User: How does this minibinder sit on its target, 7,8-dihydroneopterin aldolase from Alphaproteobacteria?

Target: MAITRIFIRNLELLARIGIHGHEQGMPQPVRINVDLEAEASPRQDSVEEVVDYETIANGIRDIIADGHINLAETLAERIAAKCLADARVSKARIRVEKLHALQGAEAAGVEIERP

Starting design: NELDEEDKETVKDFLRDVLRIFLSELGGKVSEEEREEFKEDFDKEVEEELSKPKNWEELFEVQQERYNKLEEKIKKLKKQ

Here is the predicted structure of the unmutated complex.
Amino acid sequence: MAITRIFIRNLELLARIGIHGHEQGMPQPVRINVDLEAEASPRQDSVEEVVDYETIANGIRDIIADGHINLAETLAERIAAKCLADARVSKARIRVEKLHALQGAEAAGVEIERP
Amino acid sequence: NELDEEDKETVKDFLRDVLRIFLSELGGKVSEEEREEFKEDFDKEVEEELSKPKNWEELFEVQQERYNKLEEKIKKLKKQ
């Protein structure tokens, strides 16, 4: 079976995320990368027959808007679960970067792959 | 005793990233010229406010206050 890879590169959002005091009162800049594997592209040029990266991005915005998240891994897990809810998606790799979590580093965060 | 320039630059970088992300959310509701004016005004306000704190607690209070003001301003622009 042929595999199509769908991706979102460097989506930057403000997320209420983290356990430190200054993080509890203010959203933090995060950078999110999504890489999905799905069944081969359809034979027809139709948006209905493909995994839609715009729908995925809006789902990420919804997860973030729902409330405070303590760990970057929790955010990554929720994004992966959302992506895998589409039966066409067989694998999801999610990377969540906190842009200001570590002084001197461009970013720090987690990357997970599911299943 | 005084905060150094690196400490203040860290807070500036954070607030600039916040502004960049907020402006991205506005999309076509503001022109490129309006975006640049917004950035210039924001930078001037932040620079003035960062001259005042004497310690990390005061610096983080400025960071929170500037974030809150920016969020309020962006929410108003979204409603236009």
């Amino acid at each position: 079976m042929a595999i199509t890879r769908i991706f979102i590169r460097n989506l930057e959002l403000l997320a209420r995320i983290g356990i430190h005091g200054h993080e509890q009162g203010m959203p933090q800049p995060v950078r999110i990368n999504v890489d999905l594997e799905a069944e081969a592209s359809p034979r027809q040029d139709s948006v209905e027959e493909v995994v839609d990266y715009e729908t995925i991005a809006n789902g990420i915005r919804d997860i973030i808007a729902d409330g405070h998240i303590n760990l970057a891994e929790t955010l990554a897990e929720r994004i992966a679960a959302k992506c895998l809810a589409d039966a066409r998606v067989s694998k999801a790799r999610i990377r969540v970067e906190k842009l200001h979590a570590l002084q001197g580093a461009e970013a720090a965060g987690v990357e997970i792959e599911r299943p | 005793n005084e905060l150094d320039e690196e400490d203040k630059e860290t807070v500036k970088d954070f607030l600039r990233d916040v502004l960049r992300i907020f402006l991205s959310e506005l999309g076509g509701k503001v022109s490129e010229e309006e975006r640049e004016e917004f950035k210039e005004d924001f930078d001037k306000e932040v620079e003035e406010e960062l001259s005042k704190p004497k310690n990390w607690e005061e610096l983080f209070e400025v960071q929170q206050e500037r974030y809150n003001k920016l969020e309020e301003k962006i929410k108003k622009l979204k409603k236009q």

Expert: Every structure and outcome here is computed, with nothing measured in an assay. On binder helix 1, Phe14, Val18, Ile21 and Phe22 cover a target patch that includes Leu14 and Pro29. Binder Glu6, Asp17 and Arg20 make polar links to target Gln103, His100 and Glu12, respectively. Helix 3 rests against the target loop carrying Met26 and Pro27.

User: Each round alters the binder's running best. What about histidine in place of Asp17 and serine in place of Gln64?

Expert: Asp17 touches target Pro29 and hydrogen-bonds to His100; Gln64 touches target Met26 and bonds to Gly25's backbone. The pair ranks worse. His17 adds target Glu12 and Leu99, but Ser64 only grazes Met26, and binder Glu6 loses its bond. Serine may be too short to reach the loop.

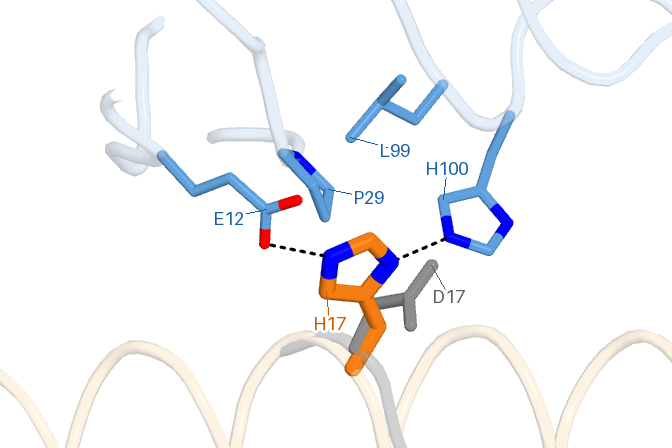
Histidine in place of Asp17 near target Glu12, Pro29, Leu99 and His100, with the old side chain gray, the new orange and the target blue. These views use one predicted model apiece and draw its polar contacts as dashes; the discussion ignores those that don't recur across predictions.

User: Leucine in place of Val18 and methionine in place of Tyr67?

Expert: Val18 packs against target Leu14, and Tyr67 against Met26 and Pro27. This is expected to hurt. Leu18 gains Pro27, and binder Glu25 reaches target Leu13 and Arg61, but Met67 disengages and binder Phe22, Gln63 and Gln64 lose packing. The flat ring may help seat helix 3.

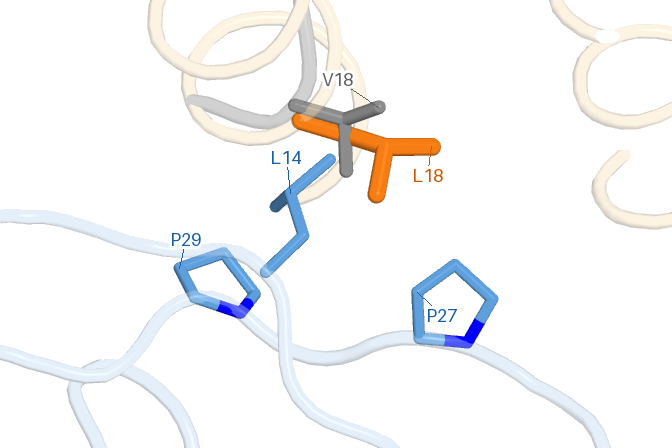
Leucine in place of Val18, with target Leu14, Pro27 and Pro29.

User: Serine in place of Asp17 and alanine in place of Leu70?

Expert: Asp17 meets target Pro29 and His100; Leu70 has no stable target contact. The calculation favors this, and both substitutions enter the running best. Ser17 keeps the packing and hydrogen bond, while Ala70 stays off the target. A small, neutral hydroxyl may be easier to bury than a carboxylate, though either substitution could be responsible.

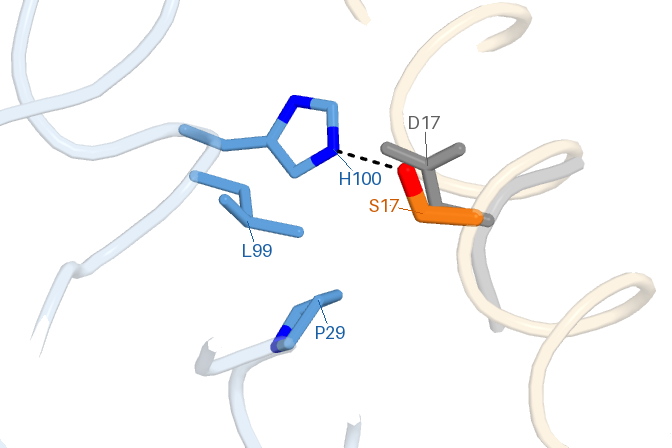
Serine in place of Asp17, with target Pro29, Leu99 and His100.

User: Alanine in place of Glu6 and serine in place of Asp13?

Expert: Glu6 hydrogen-bonds to target Gln103, and Asp13 brushes target His100. The result is less likely to bind, by the model. Ser13 still brushes His100, but Ala6 loses Gln103, possibly leaving this end of the helix less anchored.

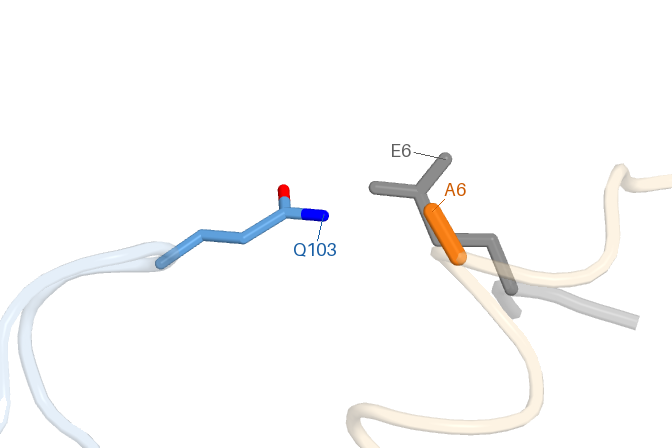
Alanine in place of Glu6, with target Gln103.

User: Leucine in place of Ser17, histidine in place of Arg20, tyrosine in place of Phe22 and isoleucine in place of Gln63?

Expert: The originals contact target Pro29 and His100, Glu12, Leu14, and Met26, respectively. This ranks far worse, with no reliable placement of the binder. Removing both a hydrogen bond and a salt bridge may contribute.

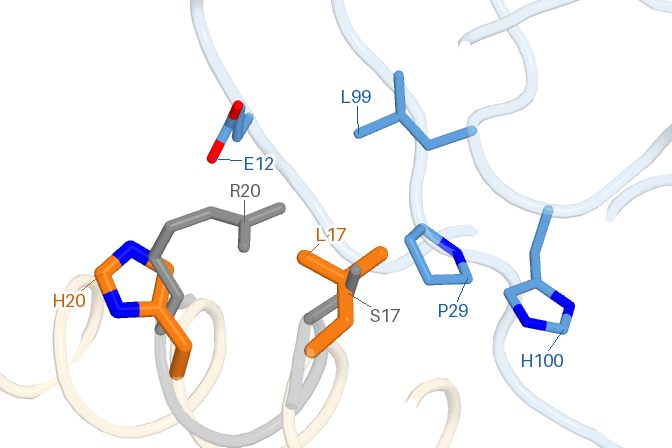
Leucine in place of Ser17 and histidine in place of Arg20, with target Glu12, Pro29, Leu99 and His100.

User: Arginine in place of both Asp13 and Glu49, isoleucine in place of Phe38 and serine in place of Glu47?

Expert: Only Asp13 touches the target, lightly, at His100. The set is strongly disfavored by the calculation. Arg13 remains marginal and the others stay clear; elsewhere, binder Val18 and Glu25 gain contacts while Gln64 loses its packing. These shifts don't explain so large a drop.

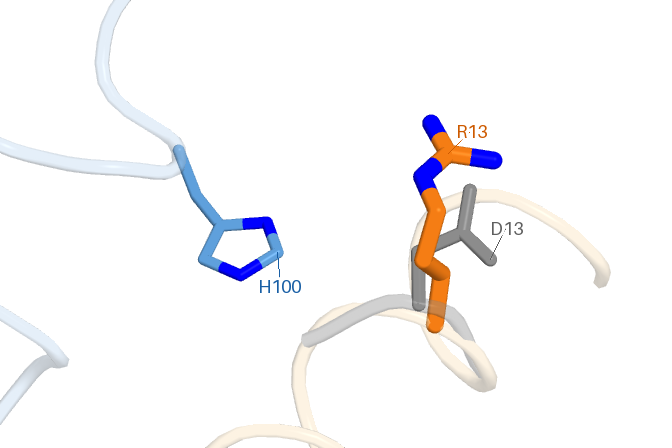
Arginine in place of Asp13, with target His100.

User: Serine in place of Asp13 and phenylalanine in place of Tyr67?

Expert: Asp13 skims target His100, and Tyr67 now rests on target Pro27. The pair is expected to hurt considerably. Ser13 still skims His100, and Phe67 touches both Met26 and Pro27. Tyrosine's hydroxyl may matter, but the contacts don't show why.

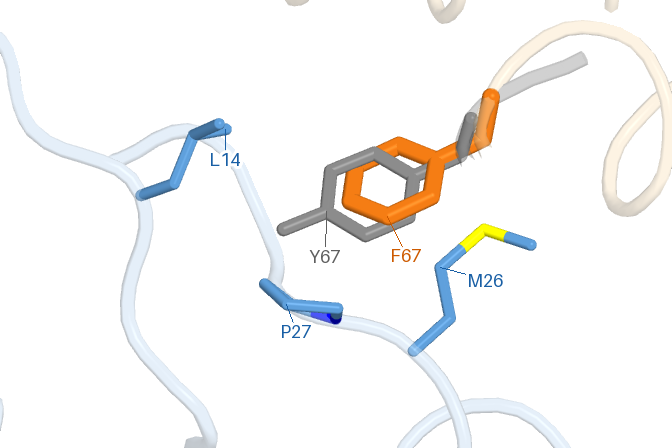
Phenylalanine in place of Tyr67, with target Leu14, Met26 and Pro27.

User: Serine in place of Asp13 with arginine in place of Lys76?

Expert: Asp13 grazes target His100; Lys76 is off the interface. This ranks worse. Contacts are unchanged and offer no explanation.

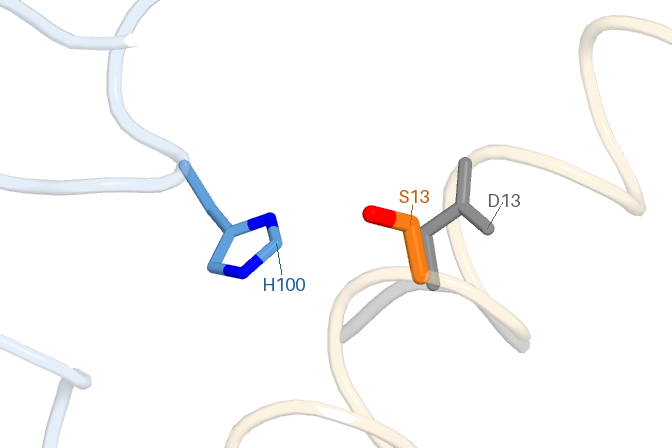
Serine in place of Asp13, with target His100.

User: Tryptophan in place of Phe14 and threonine in place of Ile21?

Expert: Phe14 lies against target Met26, Pro29 and His100, and Ile21 against target Glu12, Leu13, Leu14 and Pro29. By the model, binding becomes far less likely, and the binder's position is uncertain. Tryptophan may crowd the patch, while the smaller, polar threonine may cover it poorly.

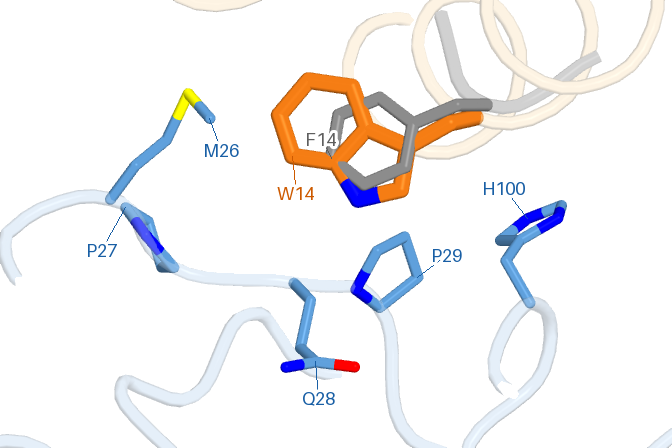
Tryptophan in place of Phe14, with target Met26, Pro27, Gln28, Pro29 and His100.

User: Histidine in place of both Asp13 and Phe14, isoleucine in place of Arg20 and tyrosine in place of Phe60?

Expert: Asp13 grazes target His100, Phe14 covers Met26, Pro29 and His100, Arg20 pairs with Glu12, and Phe60 makes no lasting contact. This ranks far worse, yielding no trustworthy complex. A more polar ring at 14 and the missing charge at 20 are plausible causes.

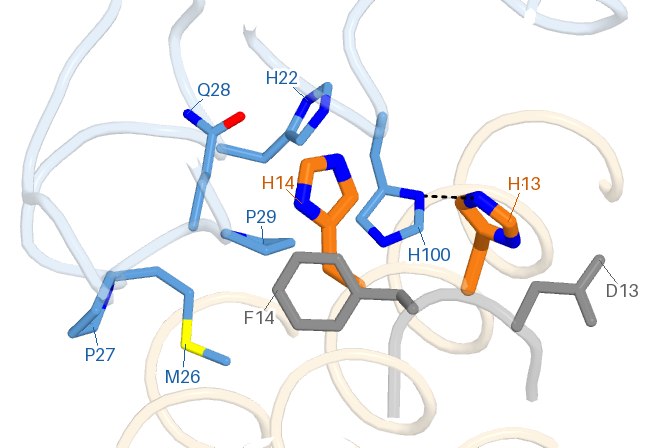
Histidine in place of Phe14 and Asp13, with target His22, Met26, Pro27, Gln28, Pro29 and His100.

User: Alanine in place of Glu6, histidine in place of Thr10, valine in place of Pro53 and lysine in place of Glu57?

Expert: Glu6 bonds to target Gln103, Thr10 just reaches it, and the other two are off the interface. This is expected to help, and all four join the running best. His10 hydrogen-bonds to target His100's backbone and packs against His100 and Gln103. Ala6 only grazes Gln103, but binder Asp7 takes over the bond. Binder Val18 adds target Pro29, and Tyr67 adds target Leu14. These gains may explain why Glu6 is dispensable here, though no substitution is tested alone.

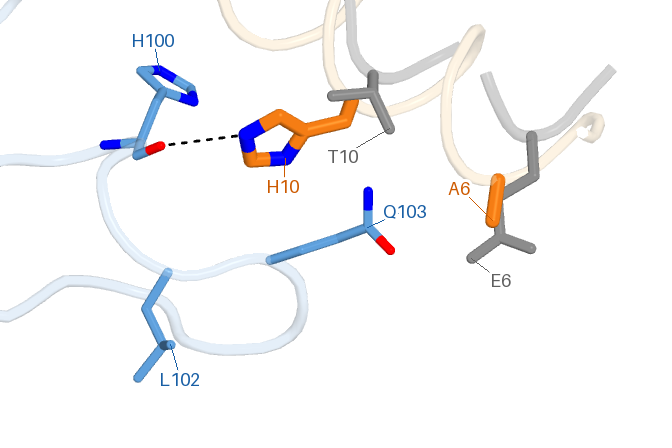
Histidine in place of Thr10 and alanine in place of Glu6, with target His100, Leu102 and Gln103.

User: Glutamate in place of Asp7 and serine in place of Arg20?

Expert: Asp7 bonds to target Gln103, and Arg20 forms a salt bridge with target Glu12. The calculation disfavors the pair. Both links disappear, as does binder Tyr67's contact with target Leu14. Glutamate may be too long for the bond, and serine offers neither arginine's reach nor its charge.

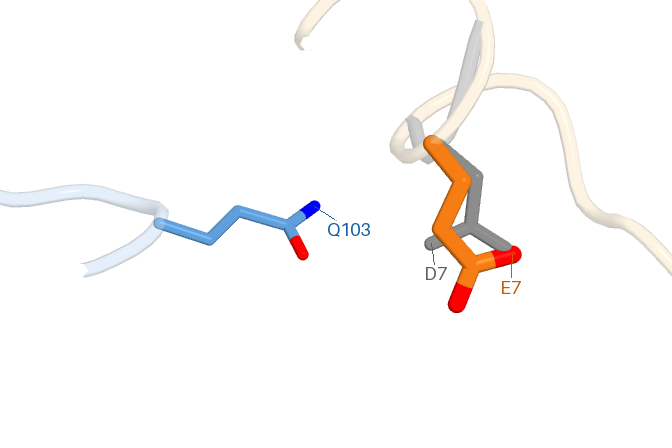
Glutamate in place of Asp7, with target Gln103.

User: Glycine in place of Arg20, phenylalanine in place of Gln63, asparagine in place of Gln64 and arginine in place of Tyr67?

Expert: Arg20 pairs with target Glu12; the others all touch target Met26, with Tyr67 also on Leu14 and Pro27. This is much less likely to bind, by the model, and no dependable arrangement emerges. Disturbing both helices' contacts together is probably too much.

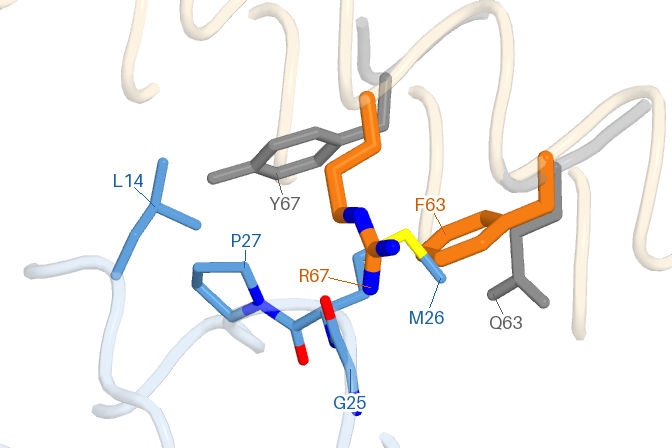
Arginine in place of Tyr67 and phenylalanine in place of Gln63, laid onto the earlier design's pose, with target Leu14, Gly25, Met26 and Pro27.

User: Phenylalanine in place of His10, glutamate in place of Ser17, threonine in place of Arg20 and histidine in place of Ile21?

Expert: His10 and Ser17 bond to target His100, Arg20 pairs with Glu12, and Ile21 covers Glu12, Leu13, Leu14 and Pro29. The variant ranks far worse and cannot be placed reliably. It probably disrupts polar links and hydrophobic packing at once.

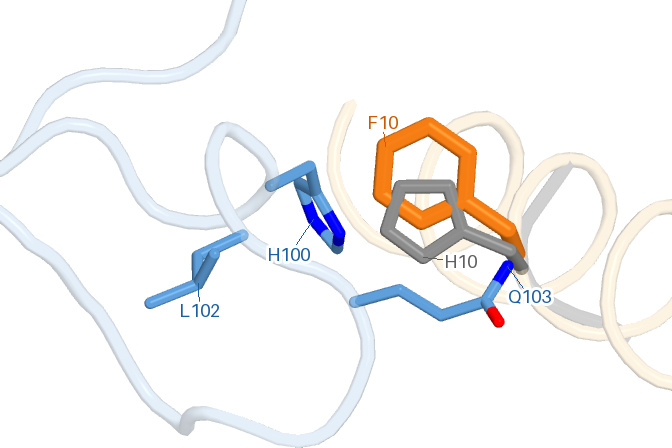
Phenylalanine in place of His10, laid onto the earlier design's pose, with target His100, Leu102 and Gln103.

User: Serine in place of Asp13, glycine in place of Lys52, histidine in place of Tyr67 and valine in place of Ile74?

Expert: Asp13 brushes target His100, Tyr67 spans Leu14, Met26 and Pro27, and the others stay clear. This is expected to hurt. His67 keeps Met26 and Pro27 but loses Leu14, perhaps because its ring is smaller.

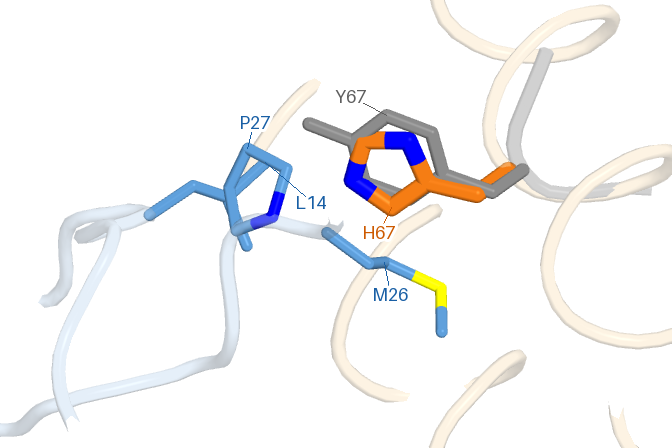
Histidine in place of Tyr67, with target Leu14, Met26 and Pro27.

User: Alanine in place of Glu36, serine in place of Asn55, arginine in place of Gln64 and phenylalanine in place of Tyr67?

Expert: Gln64 and Tyr67 share target Met26, Tyr67 also meets Leu14 and Pro27, and the other two lack steady contacts. The calculation strongly disfavors this. Arg64 merely skims the loop, Phe67 loses Met26, and binder Asp7 loses its bond, although binder Glu25 gains target Leu13 and Arg61. Looser packing around Met26 may contribute.

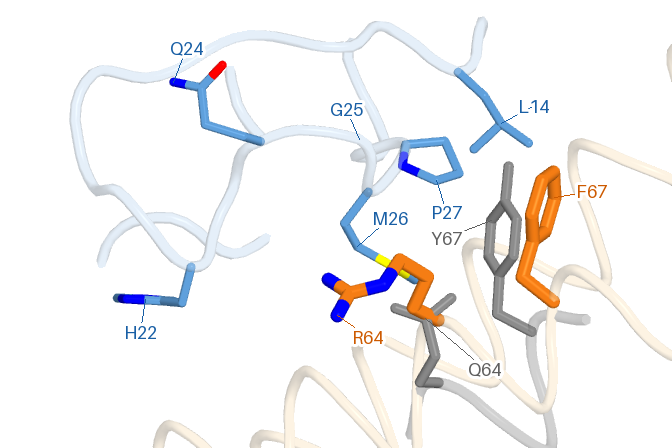
Phenylalanine in place of Tyr67 and arginine in place of Gln64, with target Leu14, His22, Gln24, Gly25, Met26 and Pro27.

User: Which design is best overall?

Expert: The one combining rounds 3 and 11 ranks far better than the start, with a confidently predicted interface.

Final design: NELDEADKEHVKDFLRSVLRIFLSELGGKVSEEEREEFKEDFDKEVEEELSKVKNWKELFEVQQERYNKAEEKIKKLKKQ

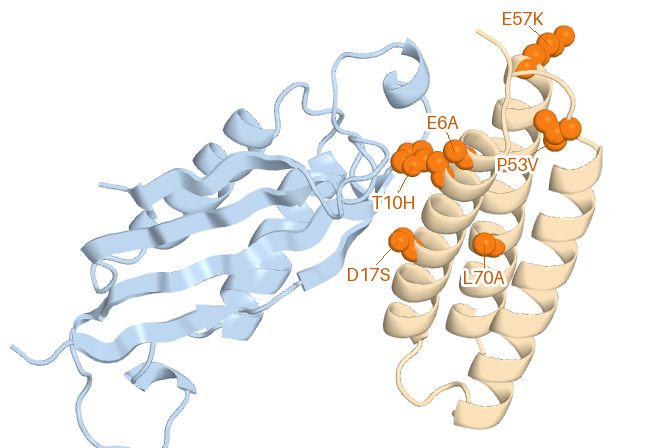
The whole final complex, target pale blue and binder pale orange, with side chains that differ from the start as orange spheres.

User: What does this target want from a binder?

Expert: The predictions favor hydrophobic Phe14, Val18, Ile21 and Phe22 over the target's Leu14 and Pro29 patch, with Gln63, Gln64 and aromatic Tyr67 against its Met26 loop. Around these, they favor short, acidic Asp7 for target Gln103, hydrogen-bonding His10 and small Ser17 for target His100, and positive Arg20 for target Glu12.

They argue against larger residues at binder position 17, polar ones at 14 or 21, tryptophan at 14, and replacing Arg20, Gln64, Tyr67 or even the lightly engaged Asp13. Since substitutions always come in groups, each preference is an inference.